# Editing a nanobody against a polyketide cyclase

The target was a polyketide cyclase, possibly a single domain of the full protein. Its site combined strand residues, nearby loops and a short stretch of helix, with both hydrophobic and acidic side chains.

Target sequence: MESVSVTRTFDADPETVRDAMADVQPFMAAAGFDETRVDGDDLTIVNGFGLAAIELSLTIVDRDDVELAYEQDEGIFEEMWTTYEVAAEDGGTRVTATTEFQLDVAVVGAVLDATVIKRQRRRELTKQFDWLESNLT

The binder was a 113-residue nanobody, numbered sequentially rather than by an antibody scheme.

Starting sequence: QVQLQESGGGLVQAGGSLRLSCAASGNPFSLALMGWYRQAPGKEREFVAAIADSGSTNYADSVKGRFTISRDNAKNTVYLQMNSLKPEDTAVYYCASLARRYWGQGTQVTVSS

A model of the two together, with the target as the first chain:
């Protein structure tokens, strides 16, 4: 199981940050996926992995301790989930985004590298945080 | 649903050639990244080659220069041209959808010395 975590502090109160994240379609699209579609709790992305753009079918799940969570139903990972935690912090709000994933190394290990995927995922999460900063008004 | 059917395996003398075919069906994203794997008796399954729907390819070092993966997107068929075959290439060869982590049933290739 591989893990990527990105944390940023925002100069806005937690409720303002939560309200911006509630706009799920543009928040998810900010990661820079080739395609992003949201239909209720069904989230579909098309993302570049090595040689090809691959579709992931994800479900948004409800968790009391996080603002947004989703997990892979179908895709190239054996398992994957992402959570966004929003916490009050002195003078603002801290958001922690965490992705955990497992590669089936026997199947994809020759064409996918966990270190490259972690770097890509960090960039994707950072872009979402950049979008959040731009939309906190 | 991905469906994969391999064909073209058989017995060949060392130095000979074979061409494997994989007839595939499924949605375009399920077939976006296709590959060939092989498993010799008593060994783990190993990567041979991969090809994207764009035509971009990747090969294991042990087969570079001897094997060529290709695809015909109109027919949803993936090919493995195997030249300069060696006894060490003897294995069951599997077609795979890497995007869905799904395997075909395999086709036997036997290279006699």
């Amino acid at each position: 199981m591989e893990s990527v975590s990105v944390t940023r502090t925002f100069d806005a109160d937690p409720e303002t940050v939560r309200d911006a994240m509630a706009d799920v379609q543009p928040f998810m699209a900010a990661a820079g996926f080739d395609e992003t579609r949201v239909d209720g709790d069904d989230l579909t992305i098309v993302n570049g992995f090595g040689l090809a753009a691959i579709e992931l079918s994800l479900t948004i799940v409800d968790r009391d301790d996080v603002e947004l969570a989703y997990e892979q139903d179908e895709g190239i990972f054996e398992e994957m989930w992402t959570t966004y935690e929003v916490a009050a912090e002195d003078g603002g709000t801290r958001v922690t985004a965490t992705t955990e994933f497992q590669l089936d190394v026997a199947v994809v290990g020759a064409v996918l590298d966990a270190t490259v995927i972690k770097r890509q995922r960090r960039r994707e999460l950072t872009k979402q945080f950049d979008w959040l900063e731009s939309n906190l008004t | 649903q991905v469906q994969l059917q391999e064909s073209g395996g058989g017995l060949v003398q060392a130095g000979g050639s074979l061409r494997l075919s994989c007839a595939a069906s499924g949605n375009p994203f399920s077939l976006a990244l296709m590959g060939w794997y092989r498993q010799a008796p008593g060994k783990e399954r190993e990567f041979v080659a991969a090809i994207a729907d764009s035509g971009s390819t990747n090969y294991a070092d042990s087969v570079k220069g001897r094997f060529t993966i290709s695809r015909d997107n109109a027919k949803n068929t993936v090919y493995l041209q195997m030249n300069s075959l060696k006894p060490e290439d003897t294995a069951v060869y599997y077609c795979a959808s890497l995007a869905r982590r799904y395997w075909g049933q395999g086709t036997q290739v036997t290279v006699s010395s």

Every structure and every effect on binding described here came from computational prediction, not measurement. Each trial edited the current lead, initially the starting design.

## Trial 1: Position 29

F to E at position 29, in CDR1, sent predicted binding down relative to the current lead. The phenylalanine had rested against target V46 and E55, whereas the variant could not be placed reliably on the target. Trading a ring for a charge may have been costly in this background, though no contacts were available to confirm it. The edit was dropped.

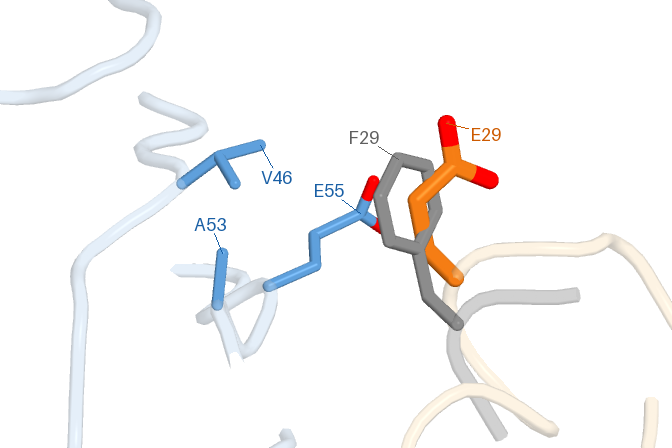
F to E at binder position 29 near target V46, A53 and E55, with the old side chain gray, the new one orange and target residues blue. Each close-up shows one of several predicted models, with close polar atoms joined by dashes; the text follows the consensus of the predictions, so the two can differ.

## Trial 2: Positions 56 and 58

S to R at position 56 and N to R at position 58, both in CDR2, likely made a tighter binder. S56 had only grazed target L51, while R56 packed against it. R58 kept its predecessor's contact with target V111 and added a hydrogen bond to the backbone of A110. Arginine's long stem and polar tip can serve both purposes, but neither edit could be credited alone. This variant became the current lead.

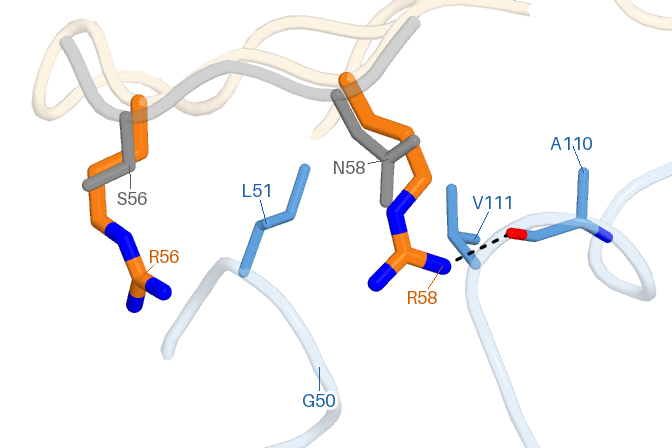
S to R at binder position 56 and N to R at 58, with target G50, L51, A110 and V111.

## Trial 3: Position 52

With A to I at position 52, in CDR2, predicted binding got much worse. The isoleucine kept the alanine's contact with target L51 and also reached the target's own A52, but binder R101 lost its packing against target E78. The extra bulk may have shifted how the nanobody sat. Alanine was kept.

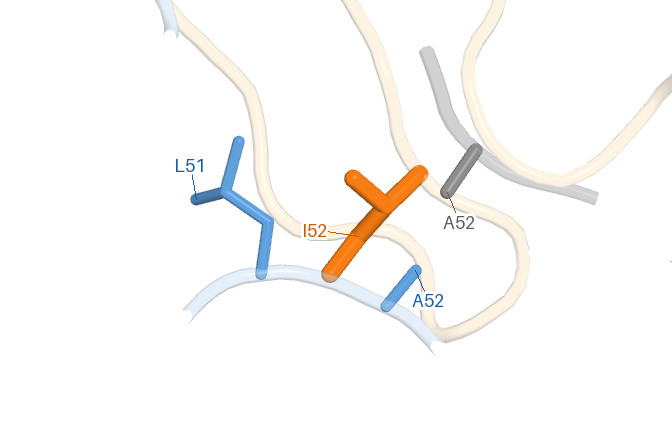
A to I at binder position 52, with target L51 and A52.

## Trial 4: Position 100

The binder bearing R to N at position 100, in CDR3, was predicted to engage the target about as tightly as the current lead. R100 had formed salt bridges with target E55 and E74, packed against E74 and hydrogen-bonded to the E55 backbone. N100 offered just a hydrogen bond to E74, suggesting that the charge pairing added little net benefit. The lead was unchanged.

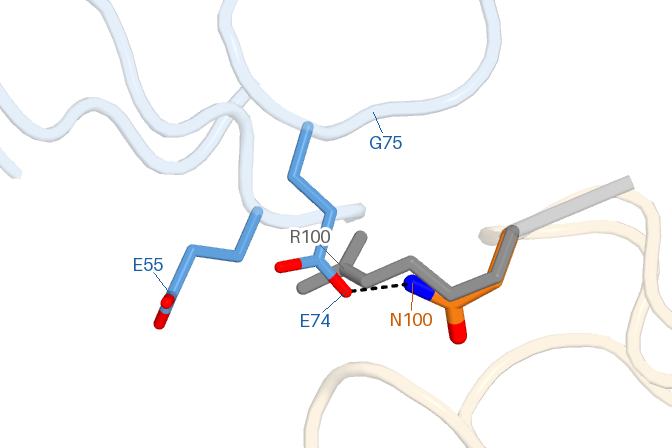
R to N at binder position 100, with target E55, E74 and G75.

## Trial 5: Position 57

There was reason to expect that T to M at position 57, in CDR2, left binding neither stronger nor weaker. Both side chains merely brushed target L51, so the longer methionine apparently found nothing more to grip. Threonine stayed.

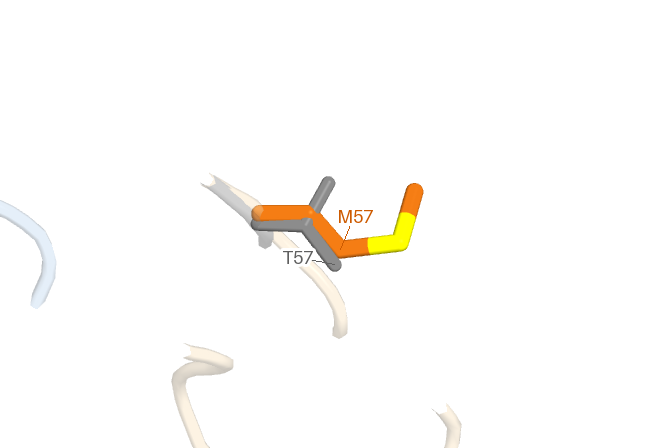
T to M at binder position 57, with no target residue close enough to be drawn.

## Trial 6: Position 98

L to N at position 98, in CDR3, sent predicted binding sharply down. The leucine had lain against target V111, and without it no dependable binding arrangement emerged. A polar amide was probably a poor fit for these hydrophobic surroundings. The edit was discarded.

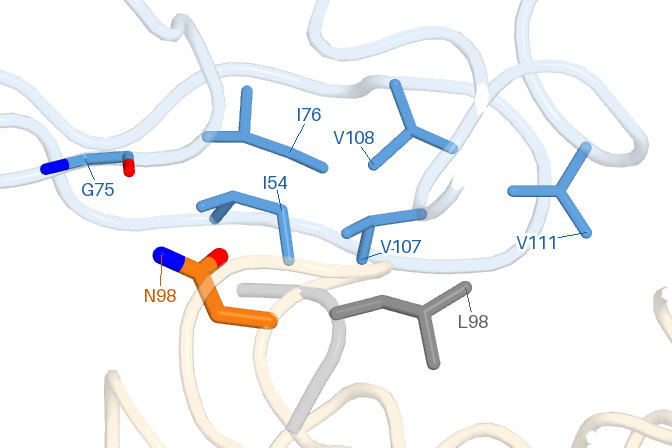
L to N at binder position 98, overlaid on the earlier design's pose, with target I76, V107, V108 and V111.

## Trial 7: Position 101

R to S at position 101, in CDR3, likely made a looser binder. R101 had packed against target I76, F77, E78 and V107, hydrogen-bonded to the F77 backbone and formed a salt bridge with D104. Serine retained only the V107 contact, presumably because it was too short to span the rest. Arginine was retained.

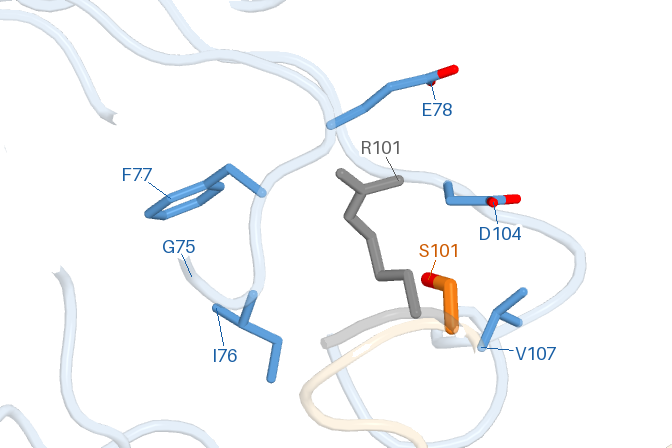
R to S at binder position 101, with target I76, F77, E78, D104 and V107.

## Trial 8: Positions 50 and 58

With A to D at position 50 and R to N at position 58, both in CDR2, predicted binding got much worse. A50 had sat lightly against target L51 and V111, while R58 had contacted A110 and V111. The variant had no trustworthy placement. Since the starting design had tolerated N58, a charge beside hydrophobic residues at position 50 was a plausible cause, though it was not isolated. Neither edit was kept.

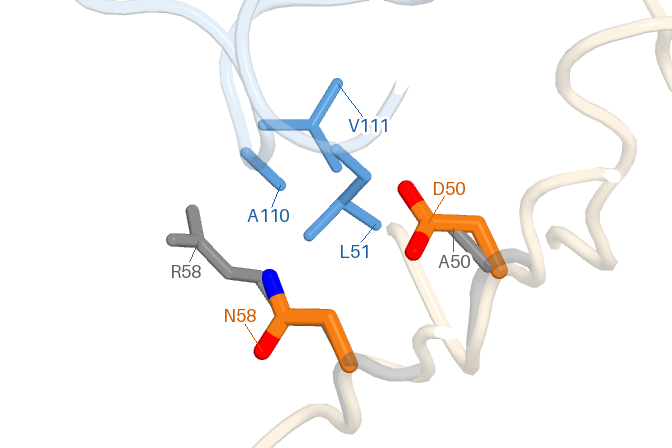
A to D at binder position 50 and R to N at 58, overlaid on the earlier design's pose, with target L51, A110 and V111.

## Trial 9: Positions 99 and 101

The binder bearing A to L at position 99 and R to K at position 101, both in CDR3, was predicted to engage the target far less tightly. A99 had packed against target I54 and shared a backbone hydrogen bond with I76, close to R101's broad set of contacts. The variant's position on the target was uncertain. Leucine may have crowded this close approach, or lysine may have failed to replace arginine's flat, hydrogen-bonding head. Both edits were dropped.

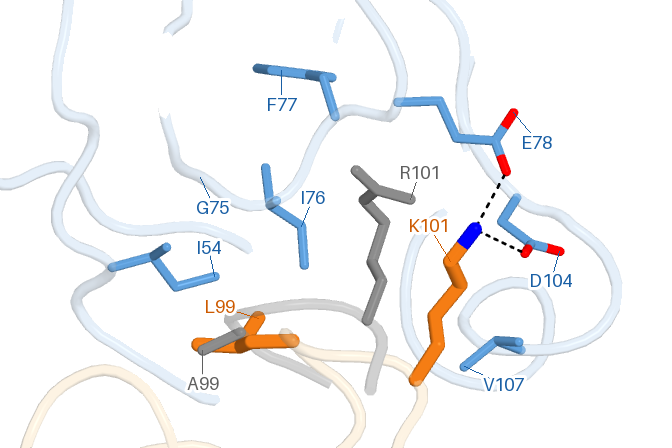
A to L at binder position 99 and R to K at 101, with target I54, I76, F77 and D104.

## Trial 10: Position 56

There was reason to expect that R to K at position 56 left binding about where it was. Arginine's packing against target L51 dwindled to a light touch with lysine, so that contact seemed to matter little. R56 remained in the lead.

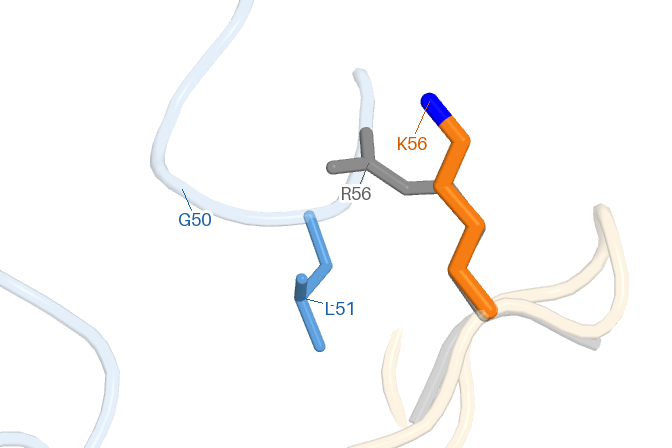
R to K at binder position 56, with target G50 and L51.

## Trial 11: Position 98

L to I at position 98 sent predicted binding up. Leucine had packed against target V111, whereas isoleucine lightly touched I76, V108 and V111. Elsewhere, binder R56 stopped packing against target L51, and binder R58 against target V111. These contacts did not explain the gain, although isoleucine preserved the hydrophobic character that asparagine had lacked. This variant became the current lead.

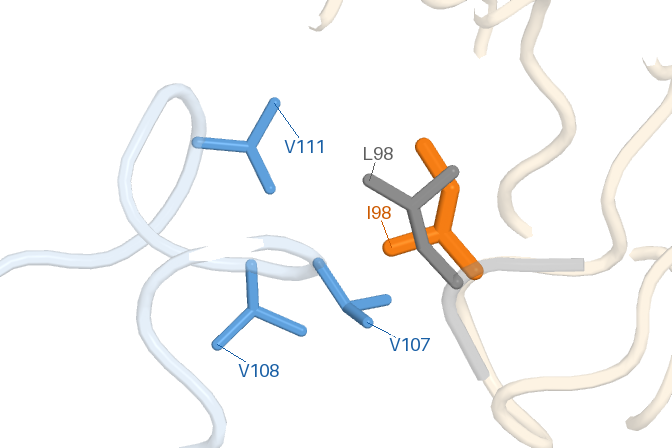
L to I at binder position 98, with target V107, V108 and V111.

## Trial 12: Positions 33 and 52

L to Y at position 33, in CDR1, together with A to I at position 52, likely made a much looser binder. L33 had packed against target L51 and I54, and binder A52 against target L51. With both enlarged, no convincing complex emerged, perhaps through crowding. Isoleucine at 52 had already fared badly alone, so tyrosine's effect remained unknown. Neither edit was kept.

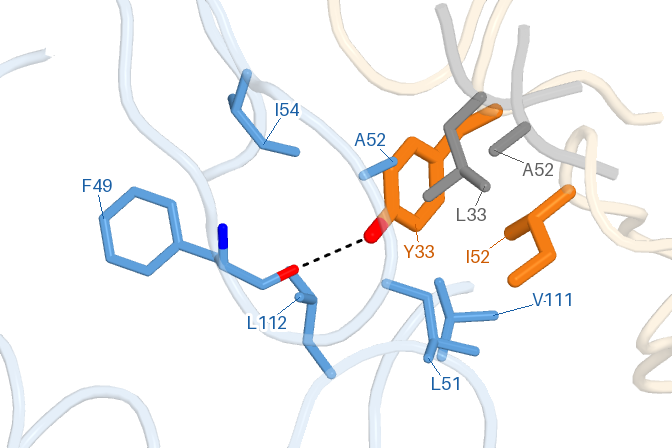
L to Y at binder position 33 and A to I at 52, with target L51, A52 and I54.

## Trial 13: Positions 56 and 58

With R to I at position 56 and R to N at position 58, predicted binding got worse. Position 56 still only skimmed target L51, and N58 kept the hydrogen bond to the target's A110 backbone, so the contacts offered no explanation. Losing two positive charges against an acidic target may have mattered. Both arginines stayed.

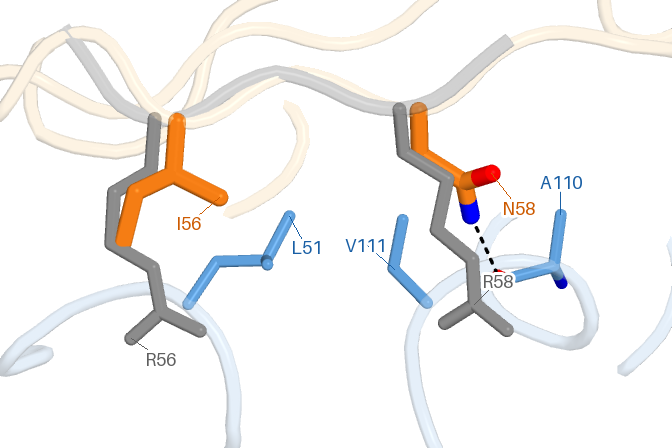
R to I at binder position 56 and R to N at 58, with target L51, A110 and V111.

## Trial 14: Position 33

The binder bearing L to E at position 33 was predicted to engage the target far less tightly, and it could not be positioned with confidence. Leucine had nestled against target L51 and I54. Burying a carboxylate there would mean stripping away its water without supplying a polar partner, a likely reason for the drop. The edit was rejected.

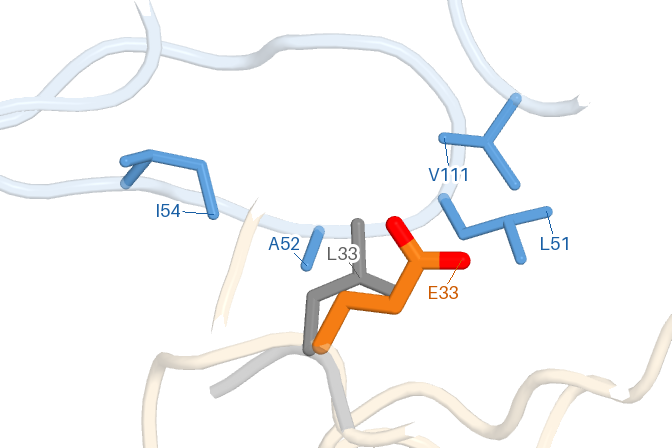
L to E at binder position 33, overlaid on the earlier design's pose, with target L51, A52, I54 and V111.

## Trial 15: Position 33

There was reason to expect that L to I at position 33 made binding weaker. Isoleucine kept the contacts with target L51 and I54 and added target A52, while binder R56 regained its packing against L51. The added contacts did not account for the decline, but isoleucine branches closer to the backbone and may have fitted less comfortably. Leucine stayed.

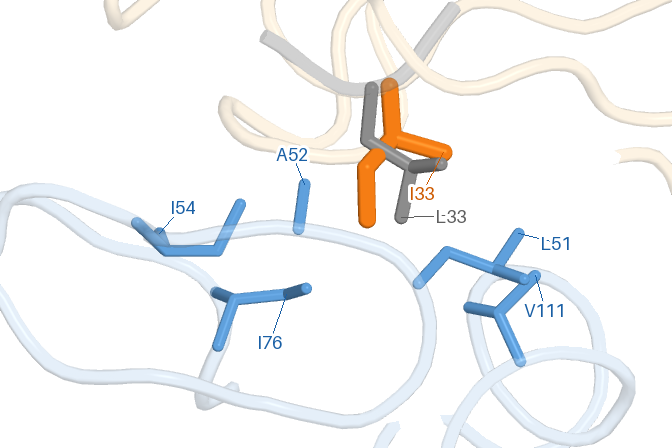
L to I at binder position 33, with target L51, A52 and I54.

## Trial 16: Positions 52 and 58

A to L at position 52 and R to K at position 58 sent predicted binding sharply down. L52 touched target A52 as well as L51, and K58 preserved the hydrogen bond to the target's A110 backbone. Binder F29 and R101 gained contacts with target A53 and V108, respectively, but binder L33 lost target L51. This echoed trial 3 and suggested crowding at position 52, although lysine's share could not be separated. Both edits were dropped.

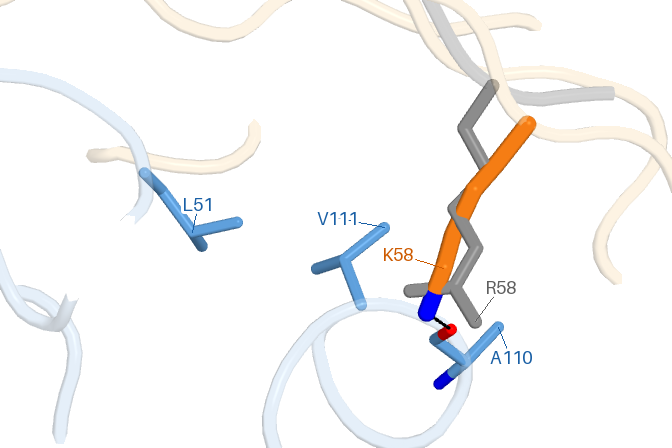
R to K at binder position 58, with target L51, A110 and V111.

## Trial 17: Position 29

F to E at position 29 likely made a tighter binder than the current lead. The glutamate gave up phenylalanine's contact with target V46 and lay against E55, despite their like charges. Binder L33 and A52 both gained packing against target A52, while binder R100 lost its salt bridge with E55.

The local contacts did not explain the gain, though a small repositioning might have helped. The same edit had fared worse in trial 1, before positions 56, 58 and 98 changed, so its effect apparently depended on the background. This variant became the current lead.

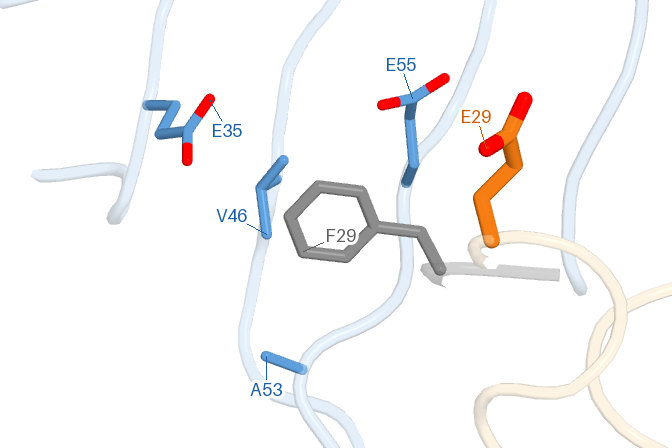
F to E at binder position 29, with target E35, V46, A53 and E55.

## The final design

The best design came from trial 17 and carried F to E at position 29, S to R at 56, N to R at 58 and L to I at 98. It was predicted to bind far better than the starting design, with a confidently modelled interface.

Final sequence: QVQLQESGGGLVQAGGSLRLSCAASGNPESLALMGWYRQAPGKEREFVAAIADSGRTRYADSVKGRFTISRDNAKNTVYLQMNSLKPEDTAVYYCASIARRYWGQGTQVTVSS

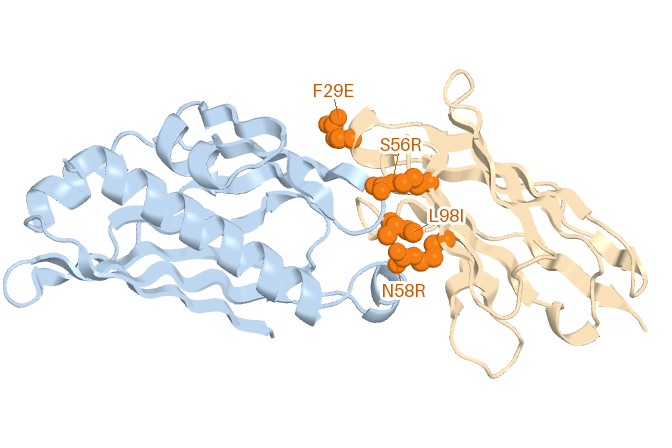
The final complex, with the target pale blue, the binder pale orange and side chains that differ from the start as orange spheres.

## What this target wants from a binder

The predictions favored a closely fitted hydrophobic core. Against target L51, A52 and I54, that meant leucine at binder position 33 and a small alanine at 52. Isoleucine was preferred at 98, near target V111. Alanines at 50 and 99 were the safer choices, though both were replaced only in paired edits. Binder framework residues Y37 and W103 covered target V107, and F47 covered A110 and V111, but none was varied.

Around this core, the predictions favored arginine at binder position 101, reaching the target's F77 backbone, and the arginine pair at 56 and 58, with R58 hydrogen-bonded to the target's A110 backbone. Lysine at 56, methionine at 57 and asparagine at 100 were each tolerated. Glutamate at 29 helped only in the later background.

The predictions argued against charge at 33 and probably 50, a polar side chain at 98, extra bulk at 52 and shortening at 101. Added contacts alone were a poor guide, since several variants gained them and were still predicted to bind less well.